The target is a bacterial YhcG N-terminal domain-containing protein: MKFEFLVNTIQQTHTALQQSAVTAINRHITIRNWLIGFYIVEYEQKGEDRATYGENLLQNLSERFDNKGLSCRNLKLFRQFYQTYPQIRRSLTAQLMLP

The starting design is a 94-residue minibinder: SLKEEFIKELSEVLGDEEAAEELYEAAQAFEEVIKENYKENGASSPEEAFAKFAYLLLLMYIEEKIDDEEEAEKLYEKAEEAYEKMLEIIKKNQ

Computed backbone of the complex, before any changes:
């Protein structure tokens, strides 16, 4: 084994595994966003105290979280995401059953 | 290919081809279920349904990653332009 082969092998291994980890994280973020949209719609339909918040639901949620990823604008996108792509549920059933 | 066009458009919005490829791969994980059921989205074709899905992922990425509101608004505008361009490319390939 020459030094250049060692260098290239280590670099290729690092890049490939780091890319695989990024892909898995991005897939989980997509699932998270869909689930958040699902829960928002569920609360809007069946929440016991939903009348308390009415049209201010997403604003109240965003203020409680104080998190850029859960901003009012993002929460609106998550709700739209769920409402537009209900078929994603089929993917969640398969993926959540896998290690 | 449409994949190459998608990544090109995402890269132009994000200014980062690696980020564009990562976002496309995240969308691609759901491509089959979206395309097989594209009418549930109100889309005219499987490719249109997937394009809108990728566009929504892009909007959520911009909102989460870009702290400056003025910069984010510029990127949302570019994202909408990229989405419209992808719809035209898809239409021409159908």
């Amino acid at each position: 084994m020459k030094f250049e082969f060692l260098v290239n092998t280590i670099q290729q291994t690092h890049t490939a595994l780091q890319q695989s980890a990024v892909t898995a994280i991005n897939r989980h973020i997509t699932i998270r966003n869909w689930l958040i949209g699902f829960y928002i719609v569920e609360y809007e339909q069946k929440g016991e105290d939903r009348a308390t918040y009415g049209e201010n639901l997403l604003q109240n949620l965003s203020e409680r979280f104080d998190n850029k990823g859960l901003s009012c604008r993002n929460l609106k996108l998550f709700r739209q995401f769920y409402q537009t792509y209900p078929q994603i549920r089929r993917s969640l059933t398969a993926q959540l059953m896998l290690p | 290919s449409l994949k190459e066009e998608f990544i090109k458009e995402l890269s132009e919005v994000l200014g980062d081809e690696e980020a564009a490829e990562e976002l496309y791969e995240a969308a691609q994980a759901f491509e089959e279920v979206i395309k097989e059921n594209y009418k549930e989205n109100g889309a005219s074709s499987p490719e249109e349904a997937f394009a809108k899905f990728a566009y929504l992922l892009l909007l959520m990425y911009i909102e989460e990653k870009i702290d400056d509101e003025e910069e984010a608004e510029k990127l949302y505008e570019k994202a909408e332009e990229a989405y419209e361009k992808m719809l035209e490319i898809i239409k021409k390939n159908q």

The site is mostly helical. Binder helix 2 runs from target Val22 and Asn26 across to Gln87 and Arg90. Helix 3 covers the target's hydrophobic Leu77, Phe78, Phe81 and Tyr85 and ends beside its basic Arg32, Lys68 and Arg73. All structures and binding outcomes here come from computation, not experiment. Each candidate is made from and compared with the parent, the best design so far, and its changes are dropped unless it becomes the new parent.

The first candidate changes Asn41 to Asp, Ile66 to Leu and Glu73 to Val. Asn41 hydrogen-bonds to target Gln87 and the Thr84 backbone, Ile66 grazes target Lys68, and Glu73 pairs with target Arg73. The model estimates that these changes greatly diminish binding. No reliable pose emerges. Losing an amide donor or a salt bridge could be responsible, but the changes cannot be separated.

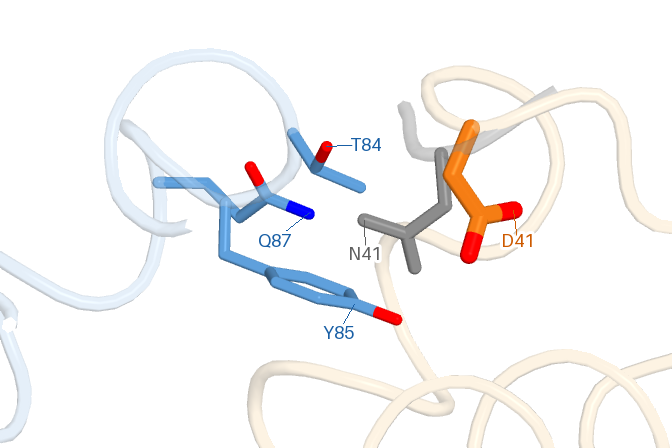
Asn41 to Asp, with the old side chain gray, the new one orange, and target Thr84, Tyr85 and Gln87 blue. Each close-up shows one of several predicted models, with close polar atoms joined by dashes; some don't hold up in repeat predictions, and the text doesn't count them.

Phe53 to Thr replaces a helix 3 ring that lies against target Phe81, Tyr85 and Ile88. With this change on the binder, predicted binding is far down on the parent. The complex is no longer well defined, probably because threonine is too short and polar to fill this hydrophobic patch.

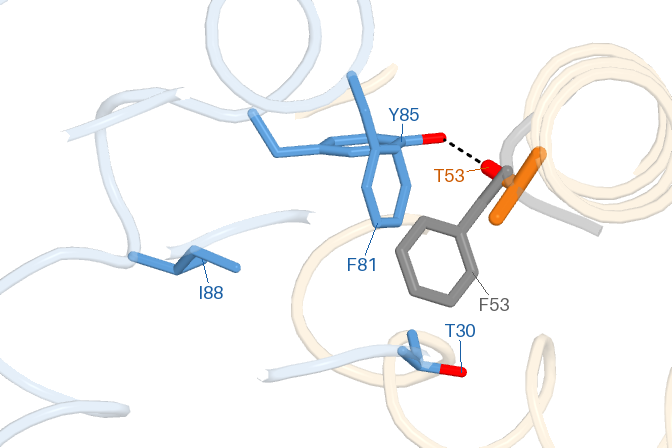
Phe53 to Thr among target Thr30, Phe81, Tyr85 and Ile88.

Ile66 to Asn alters the binder loop residue that just reaches target Lys68. The variant's modelled grip is looser than before. Its placement is uncertain, and so slight an original contact does not explain the loss.

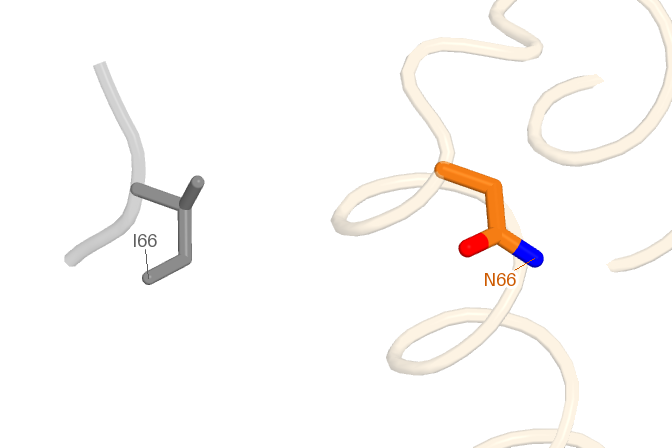
Ile66 to Asn laid onto the parent's pose, with no target residue near enough to draw.

Asn37 to Lys changes a helix 2 residue resting against target Gln87. Compared with the parent, it is predicted to reduce affinity. There is no dependable pose to inspect, but lysine's positive charge may be repelled by nearby target Arg90.

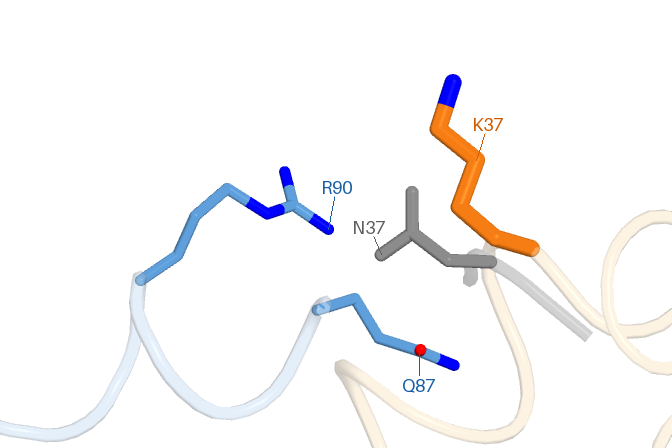
Asn37 to Lys beside target Gln87 and Arg90.

One turn along, Glu40 to Thr replaces a side chain that touches target Gln87 and forms a salt bridge with Arg90. The model estimates much weaker binding. It cannot place the binder with confidence, perhaps because the short, branched threonine lacks glutamate's reach and suits a helix less well.

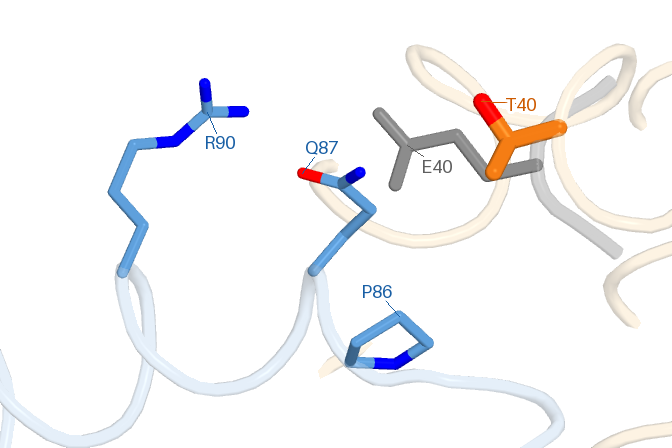
Glu40 to Thr near target Pro86, Gln87 and Arg90.

Asn41 to Ser comes with Tyr76 to Glu. Asn41 sits against target Thr84, Tyr85 and Gln87, while Tyr76, on helix 4, leans on target Arg73. With this pair on the binder, predicted binding is far up, and the candidate becomes the parent. Ser41 keeps the hydrogen bonds and also fits against Thr84, and Glu76 forms a salt bridge with Arg73. Target Lys68 switches its salt bridge from binder Glu63 to Asp67. A closer polar fit and better charge pairing are both plausible causes, though neither is isolated.

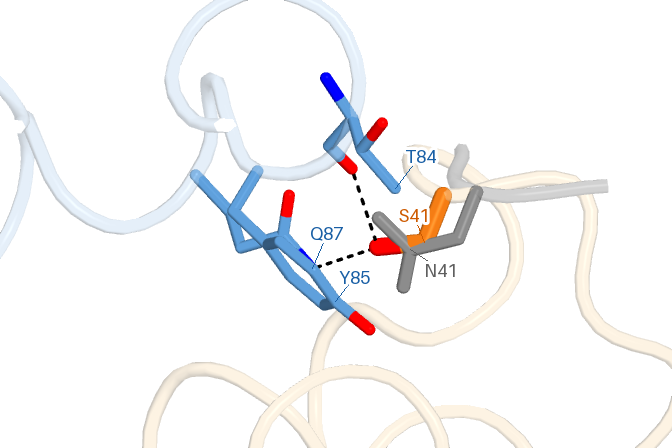
Asn41 to Ser with target Thr84, Tyr85 and Gln87.

The next candidate combines Tyr38 to Phe, Met60 to Leu and Glu63 to Arg. Tyr38 brushes target Gln87, Met60 nestles among target Asn33, Leu77, Phe78 and Phe81, and Glu63 pairs with target Arg73. Its computed grip is looser than the parent's. Phe38 makes no lasting contact, Leu60 no longer reaches Asn33, and Arg63 puts a positive charge beside Arg73. Repulsion is a likely contributor, possibly along with thinner packing.

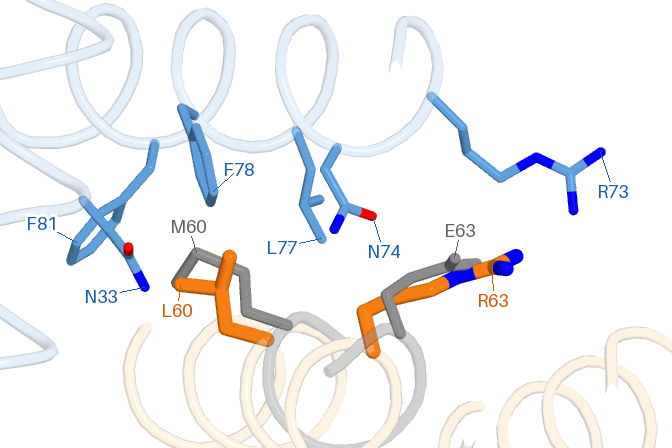
Met60 to Leu and Glu63 to Arg, facing target Asn33, Arg73, Asn74, Leu77, Phe78 and Phe81.

Phe30 to Val, Ser41 to Leu and Leu57 to Met come together. Phe30 spans target Arg27, Thr30, Ile31 and Ile88, Ser41 bonds to target Thr84 and Gln87, and Leu57 meets target Thr30 and Phe81. The set is predicted to reduce affinity sharply. No clear binding mode remains. Valine covers less surface than phenylalanine and leucine lacks serine's hydroxyl, so more than one change may be at fault.

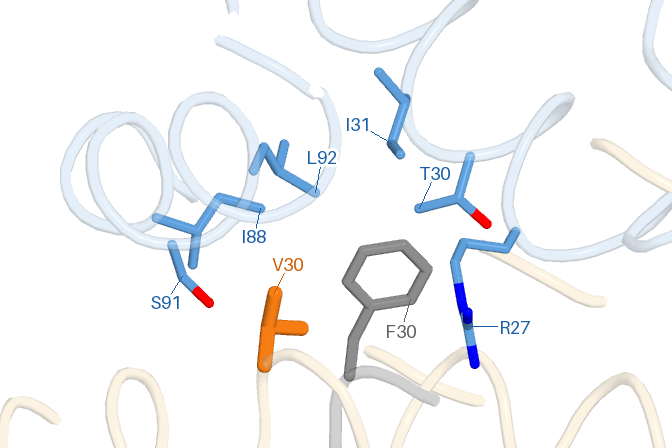
Phe30 to Val amid target Arg27, Thr30, Ile31, Ile88, Ser91 and Leu92.

Glu22 to Ile changes a helix 2 residue lying against target Val22. The model estimates that binding is essentially unchanged. Isoleucine touches the same valine, suggesting that this edge of the site gains little from a more hydrophobic partner.

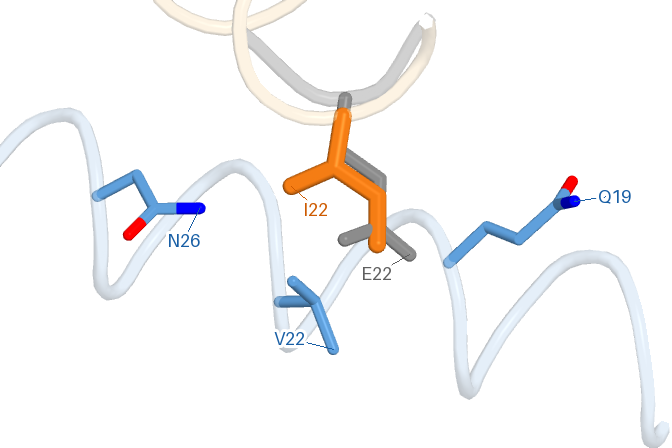
Glu22 to Ile near target Gln19, Val22 and Asn26.

Asp67 to Gln replaces the loop acid that pairs with target Lys68. With glutamine on the binder, predicted binding is flat against the parent. Gln67 still touches the lysine without the salt bridge, which may be worth little, as is common for ion pairs exposed to water.

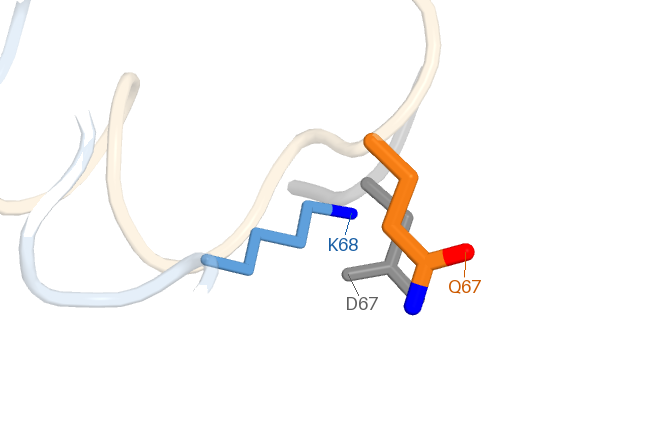
Asp67 to Gln beside target Lys68.

Ala26 to Arg lengthens a helix 2 side chain that touches target Asn26. The variant's modelled grip is tighter than before, and it becomes the parent. Arg26 keeps that contact and adds a hydrogen bond to the asparagine. This probably explains the gain, which comes even though binder Glu22 leaves target Val22 and binder Glu64 loses its bridge to target Arg32.

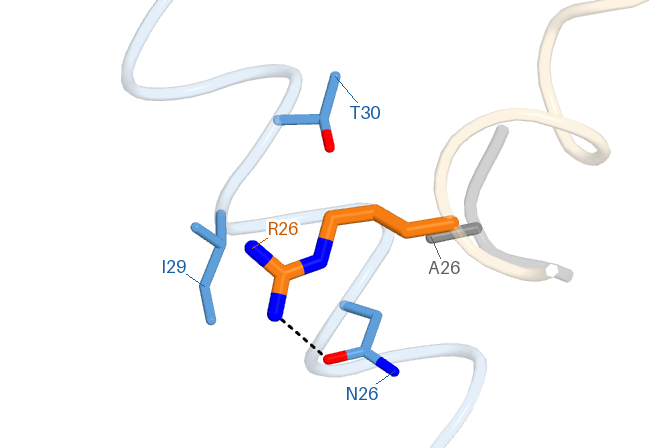
Ala26 to Arg with target Asn26, Ile29 and Thr30.

Arg26 to His, Ile34 to Thr and Glu76 to Met alter the binder's partners for target Asn26, Tyr85 and Arg73, respectively. Compared with the parent, they are predicted to reduce affinity. His26 hydrogen-bonds to target Thr30 and the Asn26 backbone, and Thr34 still meets Tyr85, but Met76 only skims target Arg73 and Leu77. Binder Phe30 and Leu57 also lose some packing. That and the missing salt bridge are plausible causes, with no single change isolated.

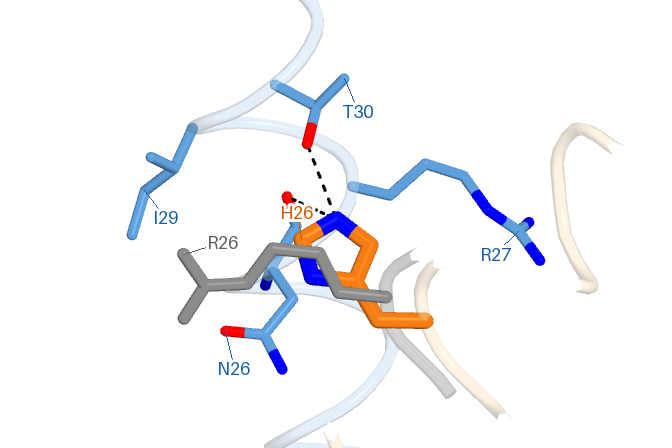
Arg26 to His near target Asn26, Arg27, Ile29 and Thr30.

Glu25 to Gln and Asp67 to Pro remove two binder acids, the first just reaching target Gln19 and the second paired with target Lys68. The model estimates no real change in binding. Both new residues make only glancing contacts, again suggesting that the Asp67 salt bridge is dispensable.

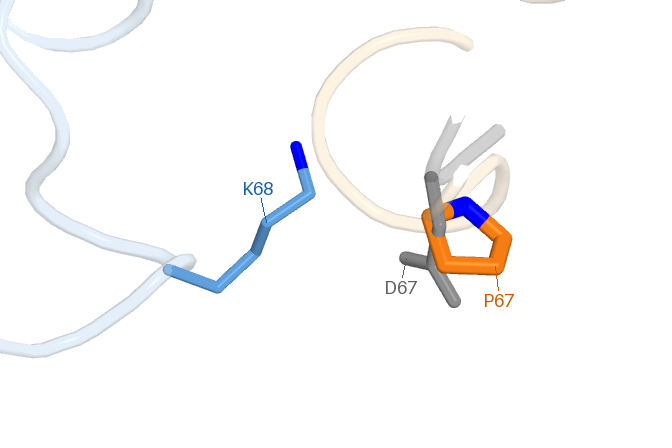
Asp67 to Pro beside target Lys68.

Asn37 to Met is paired with Met60 to Ala. Asn37 contacts target Gln87 and Arg90, and Met60 fills the space between target Asn33, Leu77, Phe78 and Phe81. With both on the binder, predicted binding is far down on the parent. No trustworthy pose results. Alanine would probably leave a cavity in the hydrophobic patch, although losing the polar side chain at 37 may also matter.

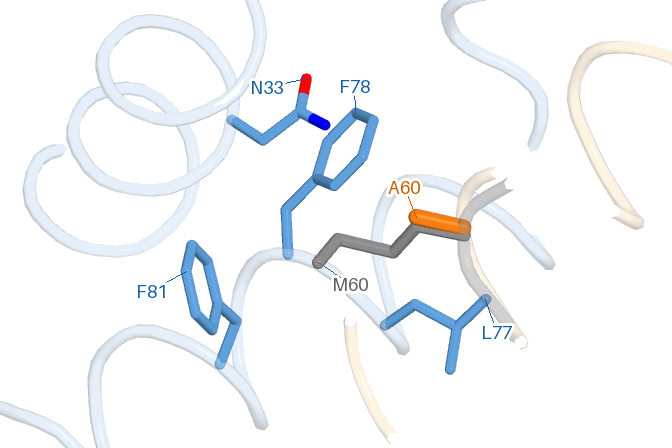
Met60 to Ala laid onto the parent's pose, with target Asn33, Leu77, Phe78 and Phe81.

Asn93 to Tyr changes a residue at the end of binder helix 4 that has no stable contact with the target. The expected grip is no tighter or looser than before. Tyrosine finds no partner either, presumably because it lies too far from the site.

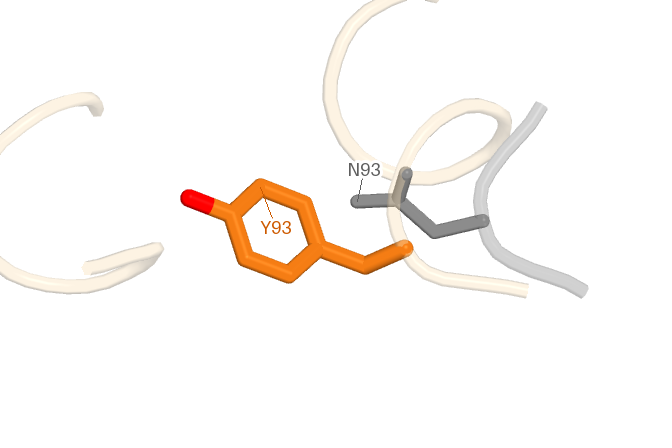
Asn93 to Tyr, with no target residue close enough to show.

Another candidate carries Asn37 to Asp, Tyr38 to Trp and Phe53 to Leu. Asn37 touches target Gln87 and Arg90, Tyr38 grazes that glutamine, and Phe53 lies against target Phe81, Tyr85 and Ile88. The combination is predicted to preserve affinity. Asp37 takes over the Arg90 salt bridge from binder Glu40, and Trp38 has no consistent partner. Leu53 keeps Phe81 and Tyr85 but gives up Ile88, which binder Val33 and Ile34 now touch. Gains and losses may cancel, and in this setting position 53 does not appear to need a ring.

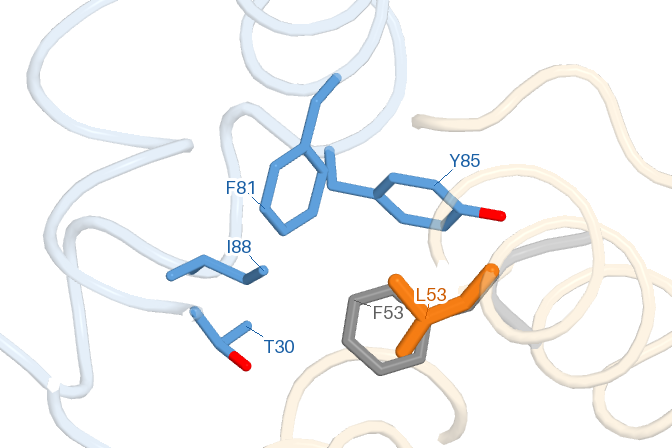
Phe53 to Leu among target Thr30, Phe81, Tyr85 and Ile88.

Val33 to Ile, Asn37 to Thr and Phe53 to Met fall in the same region. Val33 touches target Arg90, Asn37 meets target Gln87 and Arg90, and Phe53 covers target Phe81, Tyr85 and Ile88. The model estimates that the trio boosts binding, making it the parent. Ile33 rests against Gln87, Thr37 hydrogen-bonds to it, and Met53 holds Phe81 and Tyr85. Farther off, binder Glu25 gains hydrogen bonds to target Gln19 and Asn26. Helix 2 may be seating better as a whole, but no one change can take the credit.

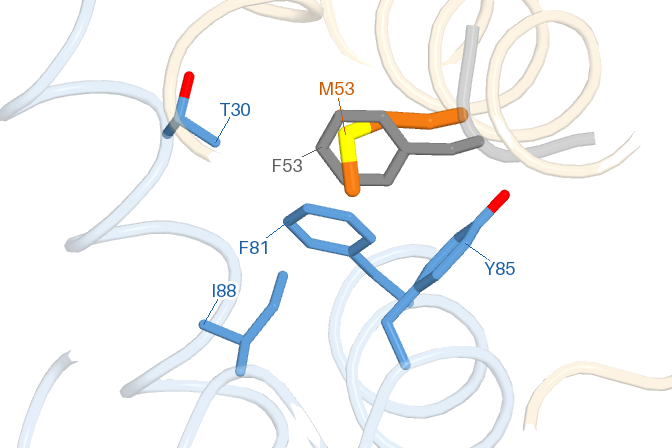
Phe53 to Met among target Thr30, Phe81, Tyr85 and Ile88.

Arg26 to Ala comes with Ile34 to Leu. Arg26 hydrogen-bonds to target Asn26 and lies along Ile29, while Ile34 touches target Tyr85 and Ile88. With these on the binder, predicted binding is down on the parent. Ala26 hardly reaches the target, Leu34 loses Ile88, and binder Glu25 loses its bond to Asn26. This agrees with the earlier gain from arginine alone, though Leu34 may share the blame.

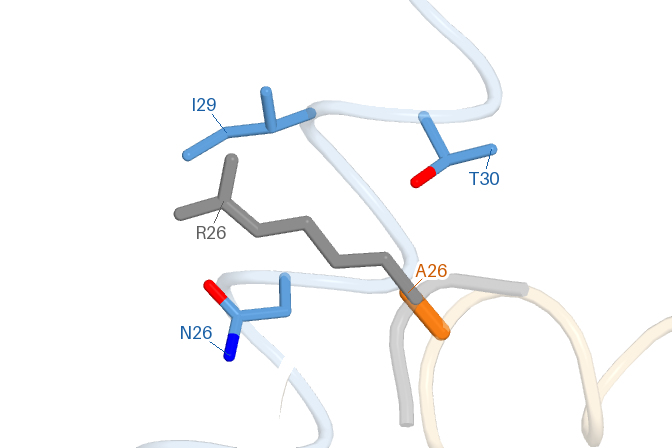
Arg26 to Ala with target Asn26, Ile29 and Thr30.

The best design overall carries Ala26 to Arg, Val33 to Ile, Asn37 to Thr, Asn41 to Ser, Phe53 to Met and Tyr76 to Glu. Its interface is modelled with confidence, and it is predicted to bind far better than the start.

Its sequence is: SLKEEFIKELSEVLGDEEAAEELYERAQAFEEIIKETYKESGASSPEEAFAKMAYLLLLMYIEEKIDDEEEAEKLEEKAEEAYEKMLEIIKKNQ

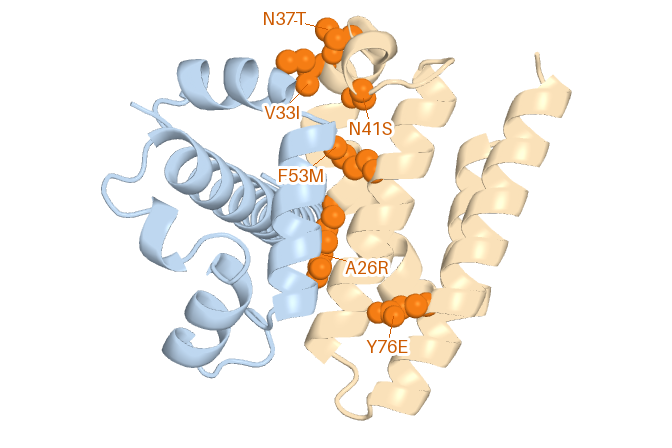
The whole final complex, with the target pale blue, the binder pale orange, and side chains that differ from the start as orange spheres.

Against this target, the predictions favor a well-filled hydrophobic center, with binder Phe30, Ile34, Met53 and Met60 covering target Ile31, Leu77, Phe78, Phe81, Tyr85 and Ile88. Position 53 accepts phenylalanine, or leucine or methionine alongside other changes, but not threonine. Shrinking 30 or 60 also looks costly, though that evidence comes from combined changes.

Around this center, they favor a long hydrogen-bonding arginine at binder position 26 for target Asn26, small polar residues such as Thr37 and Ser41 facing target Gln87, and glutamate retained at 40. Acids at 63 and 76 appear to suit target Arg73. They disfavor positive charge at 37 or 63, next to the target's arginines, as well as asparagine at 66, and candidates with aspartate or leucine at 41 fare poorly. The changes tried at binder positions 22, 67 and 93 make little predicted difference.